User: How does this nanobody sit on its target, small nuclear ribonucleoprotein E from Bdelloidea?

Target: MATRGPQTKVQKVMVQPINLIFRYLQNRSRIQVWLYEQSSTRIEGYIIGFDEYMNLVLDDAEEILIKKNQRKKIGRILLKGDNISLIQQVQTTGAQTK

Starting design: QVQLVESGGRLVQTGGSLRLSCAASGDISSIEFMGWFRQAPGKEREFVAAISWSSGSTYYADSVAGRFTISRDNAKNTVALQMNSLKPEDTAIYYCAAVVMSWTGGRGLYWGQGTQVTVSS

Predicted structure:
């Protein structure tokens, strides 16, 4: 988690290369999604579908409440690309057992 | 649900050209992208190229940009990969892939059987 400065109030949308999203889908990588204008909440899950507009179907998704240090399982969701500011691979070694 | 059948893989010499084709059938209404991945012996399957089914926008891995061209024929539900200026490192099994946006299917990525491309030095 890098430092957050005042200069980030005007945020350029970070466009993830579509190639990277294909890689996450192929590798069944668990990803963490940062939400535009909603810094207290993140979404984690596995990408099981996406379209050209970065709308994502996430499976085994969890809502992460940063301030409460809590996780809530939310199942399979559609996450609208308009709400995504950043996608990161989660570095946990959570092998897929299912 | 979605069936993909590749064709066109063969042996070619360095600097040569080759065209791969892939036909999609089955429940094709939910396809968002079609494209190609490849897998060389002892390596992970890697992205090569994709085309958006609705808009026709194309996407390429850096290693093939400028040499490969992906195109589509919606009337025939086919995608093609024109491969020019082939190099030995392009040697791989090439897999057609389809990305779907399916809420109920659970599977976002479908694969063909693969077609072998071998580039001799």
């Amino acid at each position: 988690m890098a430092t957050r400065g005042p200069q980030t109030k005007v945020q350029k949308v970070m466009v993830q290369p579509i190639n990277l999203i294909f890689r996450y889908l192929q590798n069944r990588s668990r990803i963490q999604v940062w939400l535009y204008e909603q810094s207290s909440t993140r979404i984690e899950g596995y990408i099981i579908g996406f379209d050209e507009y970065m709308n994502l179907v996430l499976d085994d998704a969890e809502e992460i409440l940063i301030k409460k240090n809590q996780r809530k399982k939310i199942g399979r969701i559609l996450l609208k690309g308009d709400n995504i500011s950043l996608i990161q691979q989660v570095q946990t070694t959570g092998a897929q057992t299912k | 649900q979605v069936q993909l059948v590749e064709s066109g893989g063969r042996l070619v010499q360095t600097g040569g050209s080759l065209r791969l084709s892939c036909a999609a059938s089955g429940d094709i209404s939910s396809i968002e992208f079609m494209g190609w991945f490849r897998q060389a012996p002892g390596k992970e399957r890697e992205f090569v190229a994709a085309i958006s089914w609705s808009s026709g926008s194309t996407y390429y891995a850096d290693s093939v940009a400028g040499r490969f061209t992906i195109s589509r024929d919606n009337a025939k539900n086919t995608v093609a990969l024109q491969m020019n200026s082939l190099k030995p490192e392009d040697t791989a099994i090439y897999y057609c892939a389809a990305v779907v946006m399916s809420w109920t299917g659970g599977r976002g990525l479908y694969w063909g059987q693969g077609t072998q491309v071998t580039v001799s030095s």

Advisor: Binder F33, F37, F47 and V99 gather around F22 on the target's helix. In CDR3, M101 and W103 lie across the target's strands near V57, while CDR2 hydrogen-bonds to target E52. Numbering is sequential along each chain, not by an antibody scheme. All structures and binding changes here are computed predictions, unconfirmed by measurement.

User: What do E32R and M101L do in the binder?

Advisor: This mutant comes out about level in the prediction, so the starting design remains the parent sequence. Arginine removes a like-charge pairing with target D51, while leucine keeps target G49, F50 and V57 but loses D51 and N55. The effects may cancel.

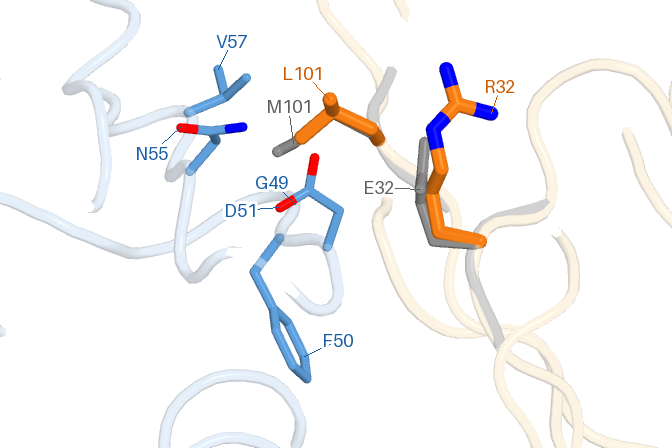
M101L and E32R are overlaid near target F50, D51 and V57, with old side chains gray, new ones orange and target residues blue. The close-ups each come from a single predicted structure, whose polar contacts are dashed; the description keeps to bonds found in a majority of the models.

User: What about F33I, S54G and S57Y?

Advisor: The prediction is essentially unchanged, and the parent sequence stays. Isoleucine trades target E52 for I18 and keeps F22, F50 and D51, suggesting that position 33 needs no aromatic ring. Neither new CDR2 residue makes a lasting contact.

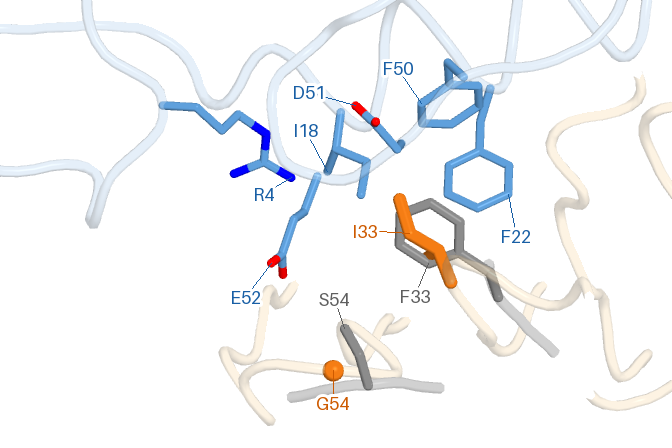
F33I and S54G appear with target I18, F22, F50 and E52.

User: And S52A, S102D and G105S?

Advisor: They come out ahead in the prediction and join the parent sequence. Alanine rests against target E52 where serine made a hydrogen bond, binder D102 has no stable partner, and S105 only grazes target R76. These contacts do not explain the gain.

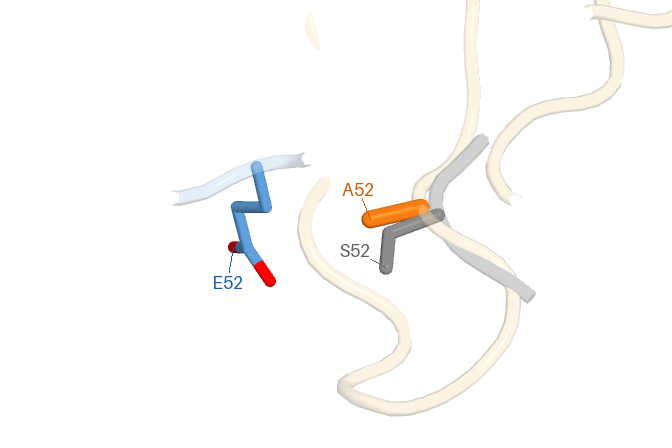
S52A is shown beside target E52.

User: How do Y59I and L109D fare?

Advisor: The prediction puts them behind the parent sequence. Position 59 still meets target I18, but aspartate loses target Q26 and sits against L25. A charge on that hydrophobic surface is plausibly costly, and binder F33 and A50 also lose target F22.

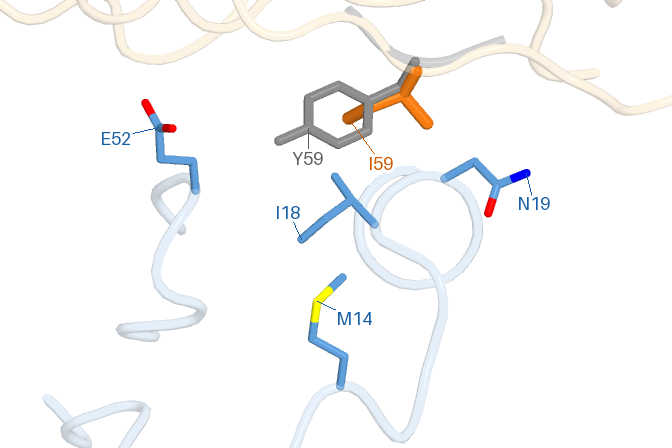
Y59I is drawn with target I18, N19 and E52.

User: What happens with S55R, Y59N and S105Q?

Advisor: This mutant comes out behind. Arginine replaces a hydrogen bond to target E52 with a salt bridge and reaches Y53, while the other positions keep their partners. The contacts offer no clear cause, but a new salt bridge evidently guarantees nothing.

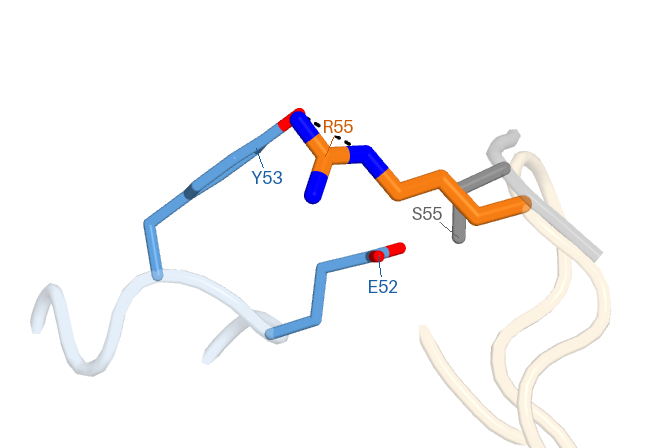
S55R appears alongside target E52 and Y53.

User: And Y59P, V100I and M101S?

Advisor: They fall far behind in the prediction. Methionine spans target G49, F50, N55 and V57, whereas the small, polar serine holds none of them, probably leaving that patch uncovered. Proline still meets target I18 but may strain its own strand, and binder I100 stays peripheral.

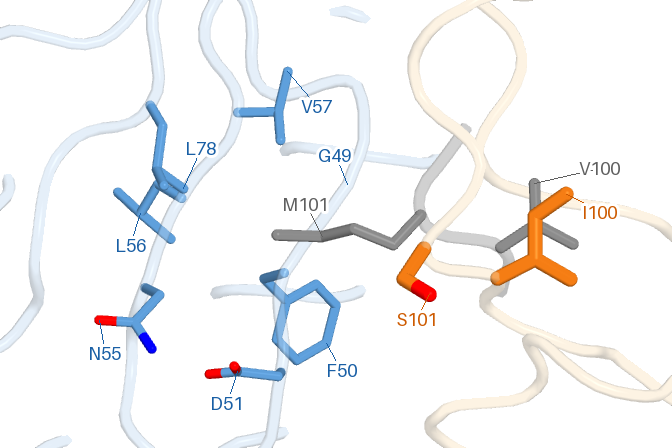
M101S and V100I are shown with target G49, F50, N55 and V57.

User: What of F33W, S55D and G108K?

Advisor: The mutant comes out far behind, with no reliable placement on the target. Tryptophan might crowd target F22, aspartate might repel target E52, and lysine might disturb the backbone hydrogen bond to target I48, but these are guesses.

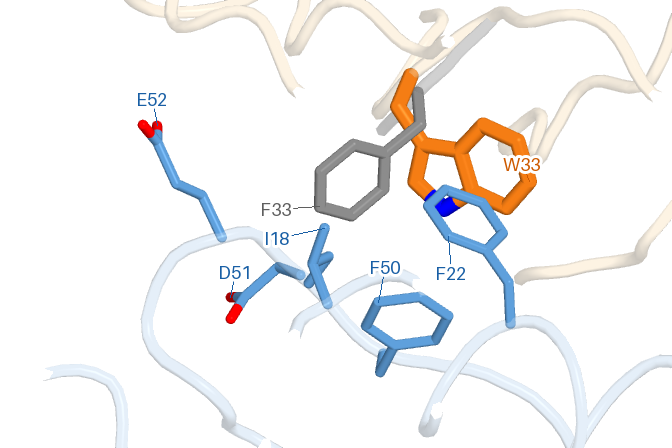
F33W is laid onto the earlier pose near target I18, F22 and F50.

User: How about A50P, V99A and L109F?

Advisor: Together they land behind the parent sequence. Valine fits against target F22, L25 and F50, which the shorter alanine scarcely reaches, so lost hydrophobic packing may contribute. Proline keeps target F22, and phenylalanine exchanges target Q26 for F22.

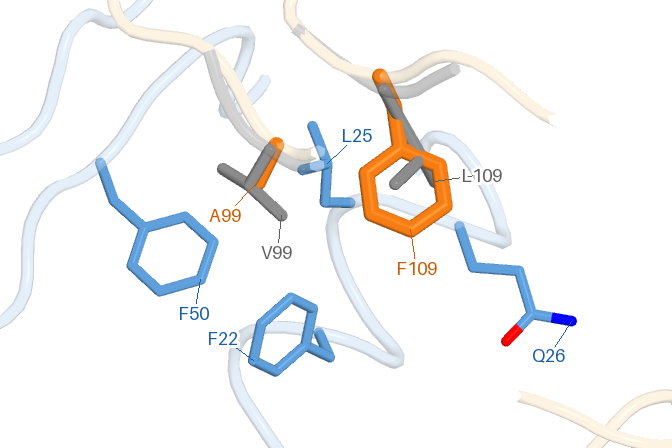
V99A and L109F appear with target F22, L25, Q26 and F50.

User: What follows from S55Y, Y59L and W103P?

Advisor: The prediction places this mutant far behind and yields no trustworthy pose. In the parent sequence, W103 makes a backbone hydrogen bond to target R76. Proline restricts the backbone and lacks an amide hydrogen, so it could disrupt that arrangement, though the other substitutions may share the blame.

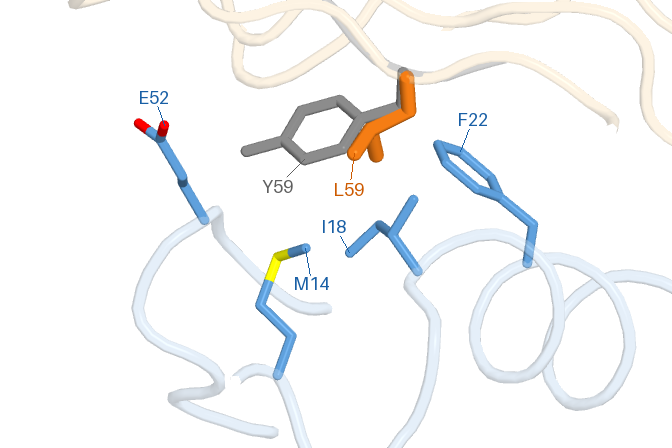
Y59L is laid onto the earlier pose near target I18, F22 and E52.

User: And W103G with L109F?

Advisor: That pair comes out behind. Glycine preserves the backbone bond to target R76 but gives up packing against V57, R76, I77 and L78, a likely cost. Phenylalanine keeps leucine's partners, target L25 and Q26.

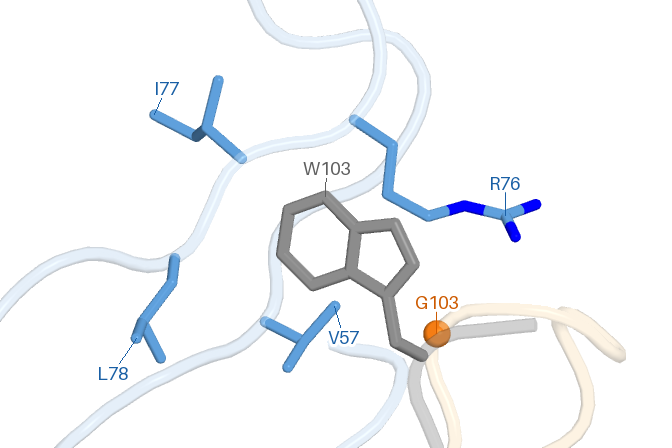
W103G is drawn with target V57, R76, I77 and L78.

User: What do E32R, M101L and W103V give?

Advisor: They come out ahead in the prediction and are carried forward. Arginine turns the like-charge pairing with target D51 into a salt bridge. Leucine leaves target G49 but adds D51, L56 and L78, while valine retains the backbone bond and tryptophan's partners except L78. Since E32R with M101L is neutral in the starting design, the smaller valine may let leucine settle differently, although the parent sequences also differ.

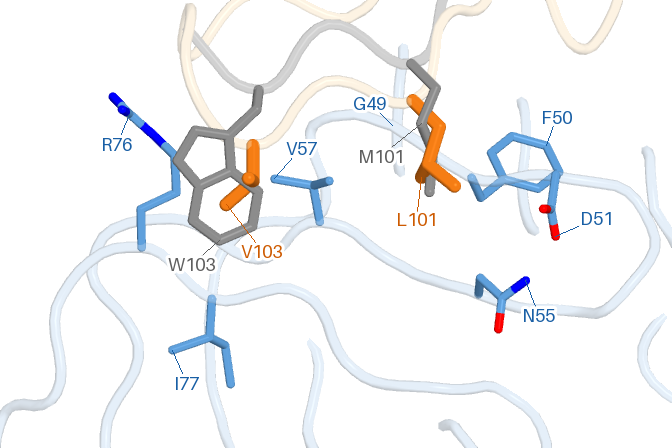
M101L and W103V are shown with target F50, D51, V57 and R76.

User: How do F33G and L109F compare?

Advisor: They trail far behind the new parent sequence. Glycine abandons target I18, F22, F50, D51 and E52, and binder V99 loses target F22 and L25. Binder F109 gains target F22, apparently too little to offset a hollowed hydrophobic cluster.

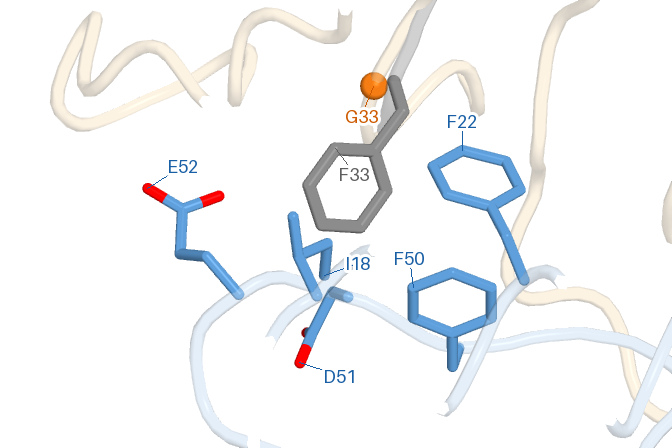
F33G appears with target I18, F22 and F50.

User: What about F33N, L101I and T104W?

Advisor: This mutant is predicted to come out behind. Asparagine hydrogen-bonds to the backbone of target F50 but loses D51 and E52. Isoleucine drops target N55, L56 and L78, suggesting that side-chain branching matters here. Tryptophan, like threonine, merely brushes target R76.

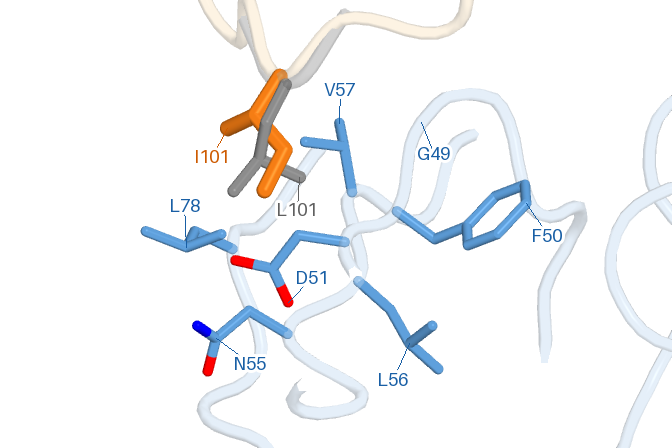
L101I is drawn with target F50, N55, L56, V57 and L78.

User: And S55V, Y59F and G108L?

Advisor: The prediction leaves them far behind. Valine loses serine's hydrogen bond to target E52, while phenylalanine keeps target I18. Leucine contacts target I48, G49 and V57, but glycine's backbone bond to I48 is gone. The added packing seems a poor exchange for those bonds.

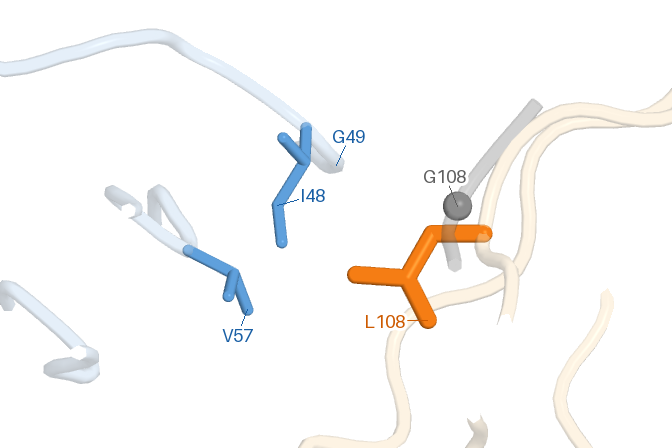
G108L is shown beside target I48, G49 and V57.

User: What happens with F33I and V100I?

Advisor: The pair comes out ahead and enters the parent sequence. Binder I33 keeps target I18, F22, F50 and D51 while releasing E52, and position 100 still only skims target G49 and F50. The contacts leave the gain unexplained, and F33I also occurs in an earlier, level mutant, so neither substitution earns sole credit.

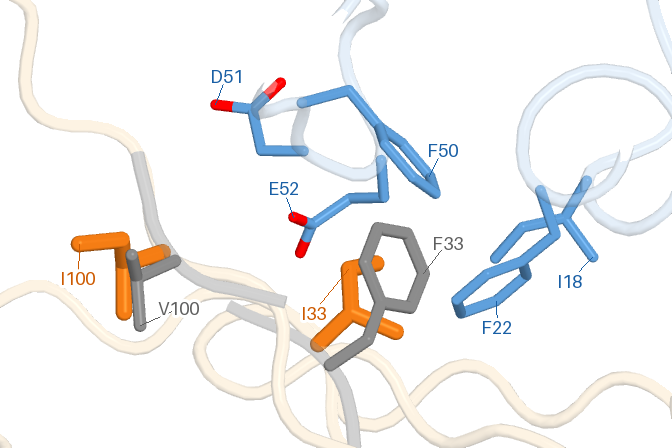
F33I and V100I appear with target I18, F22, F50 and D51.

User: How about A52S, V99I and L101E?

Advisor: This mutant ends up far behind, without a dependable pose. Glutamate would put a charge where leucine meets target F50, V57 and L78, a plausible penalty that cannot be separated from the other substitutions.

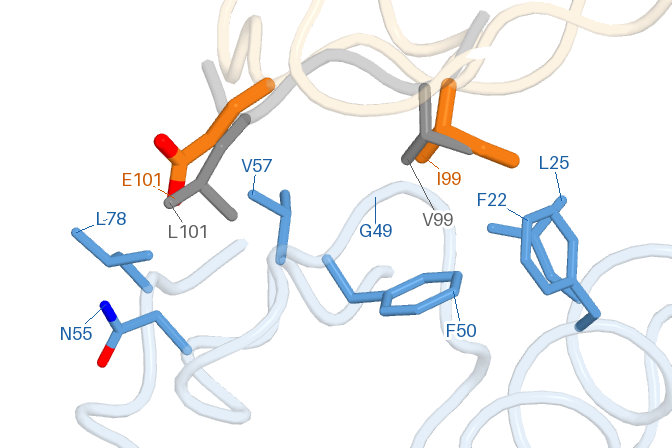
L101E and V99I are drawn with target F22, F50, V57 and L78.

User: And A52V, S55R and G106Y?

Advisor: They come out behind in the prediction. Arginine hardly reaches target E52 and forfeits serine's hydrogen bonds to it, which may account for the decline. Valine still touches that glutamate, and position 106 stays at the fringe of target I48 and R76.

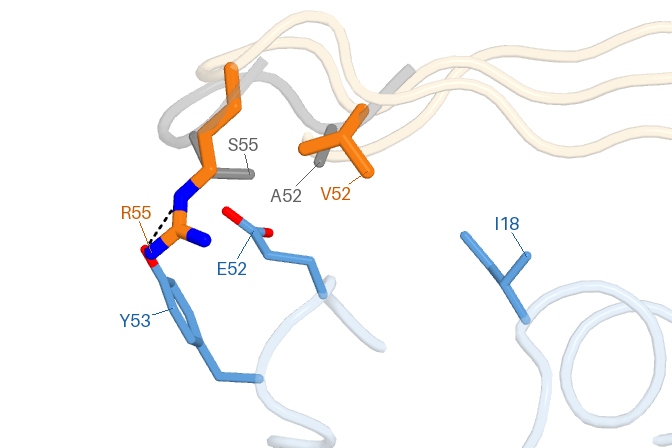
S55R and A52V are shown with target I18, E52 and Y53.

User: Which design is best overall?

Advisor: The one carrying E32R, F33I, S52A, V100I, M101L, S102D, W103V and G105S. It comes out far ahead of the start in the prediction, with a confidently modelled interface.

Final design: QVQLVESGGRLVQTGGSLRLSCAASGDISSIRIMGWFRQAPGKEREFVAAIAWSSGSTYYADSVAGRFTISRDNAKNTVALQMNSLKPEDTAIYYCAAVILDVTSGRGLYWGQGTQVTVSS

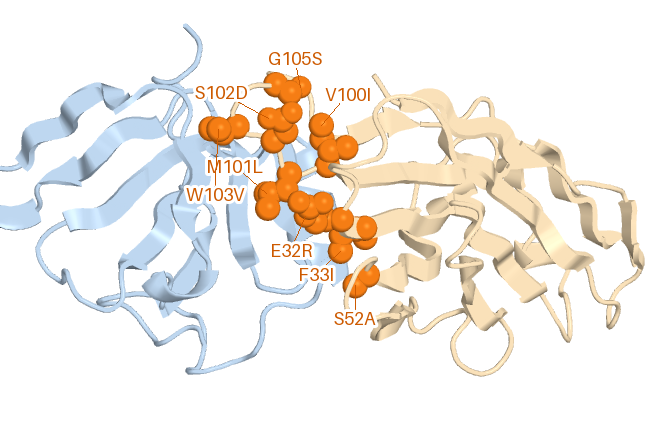
The final complex shows the target in pale blue, the binder in pale orange and the changed side chains as orange spheres.

User: What does this target want from a binder?

Advisor: The predictions favor medium-sized hydrophobic side chains at the center: binder I33 and V99 against target F22 and F50, L101 and V103 over target V57 and L78, and L109 on target L25. Around them, they favor serine at 55 to hydrogen-bond with target E52, glycine at 108 for the backbone bond to target I48, arginine at 32 beside target D51, and keeping tyrosine at 59 against target I18.

They disfavor very small residues at binder positions 33, 99, 101 and 103, acidic ones at 101 and 109, and larger replacements at 55 and 108. Because every mutant combines substitutions, each of these preferences remains an inference.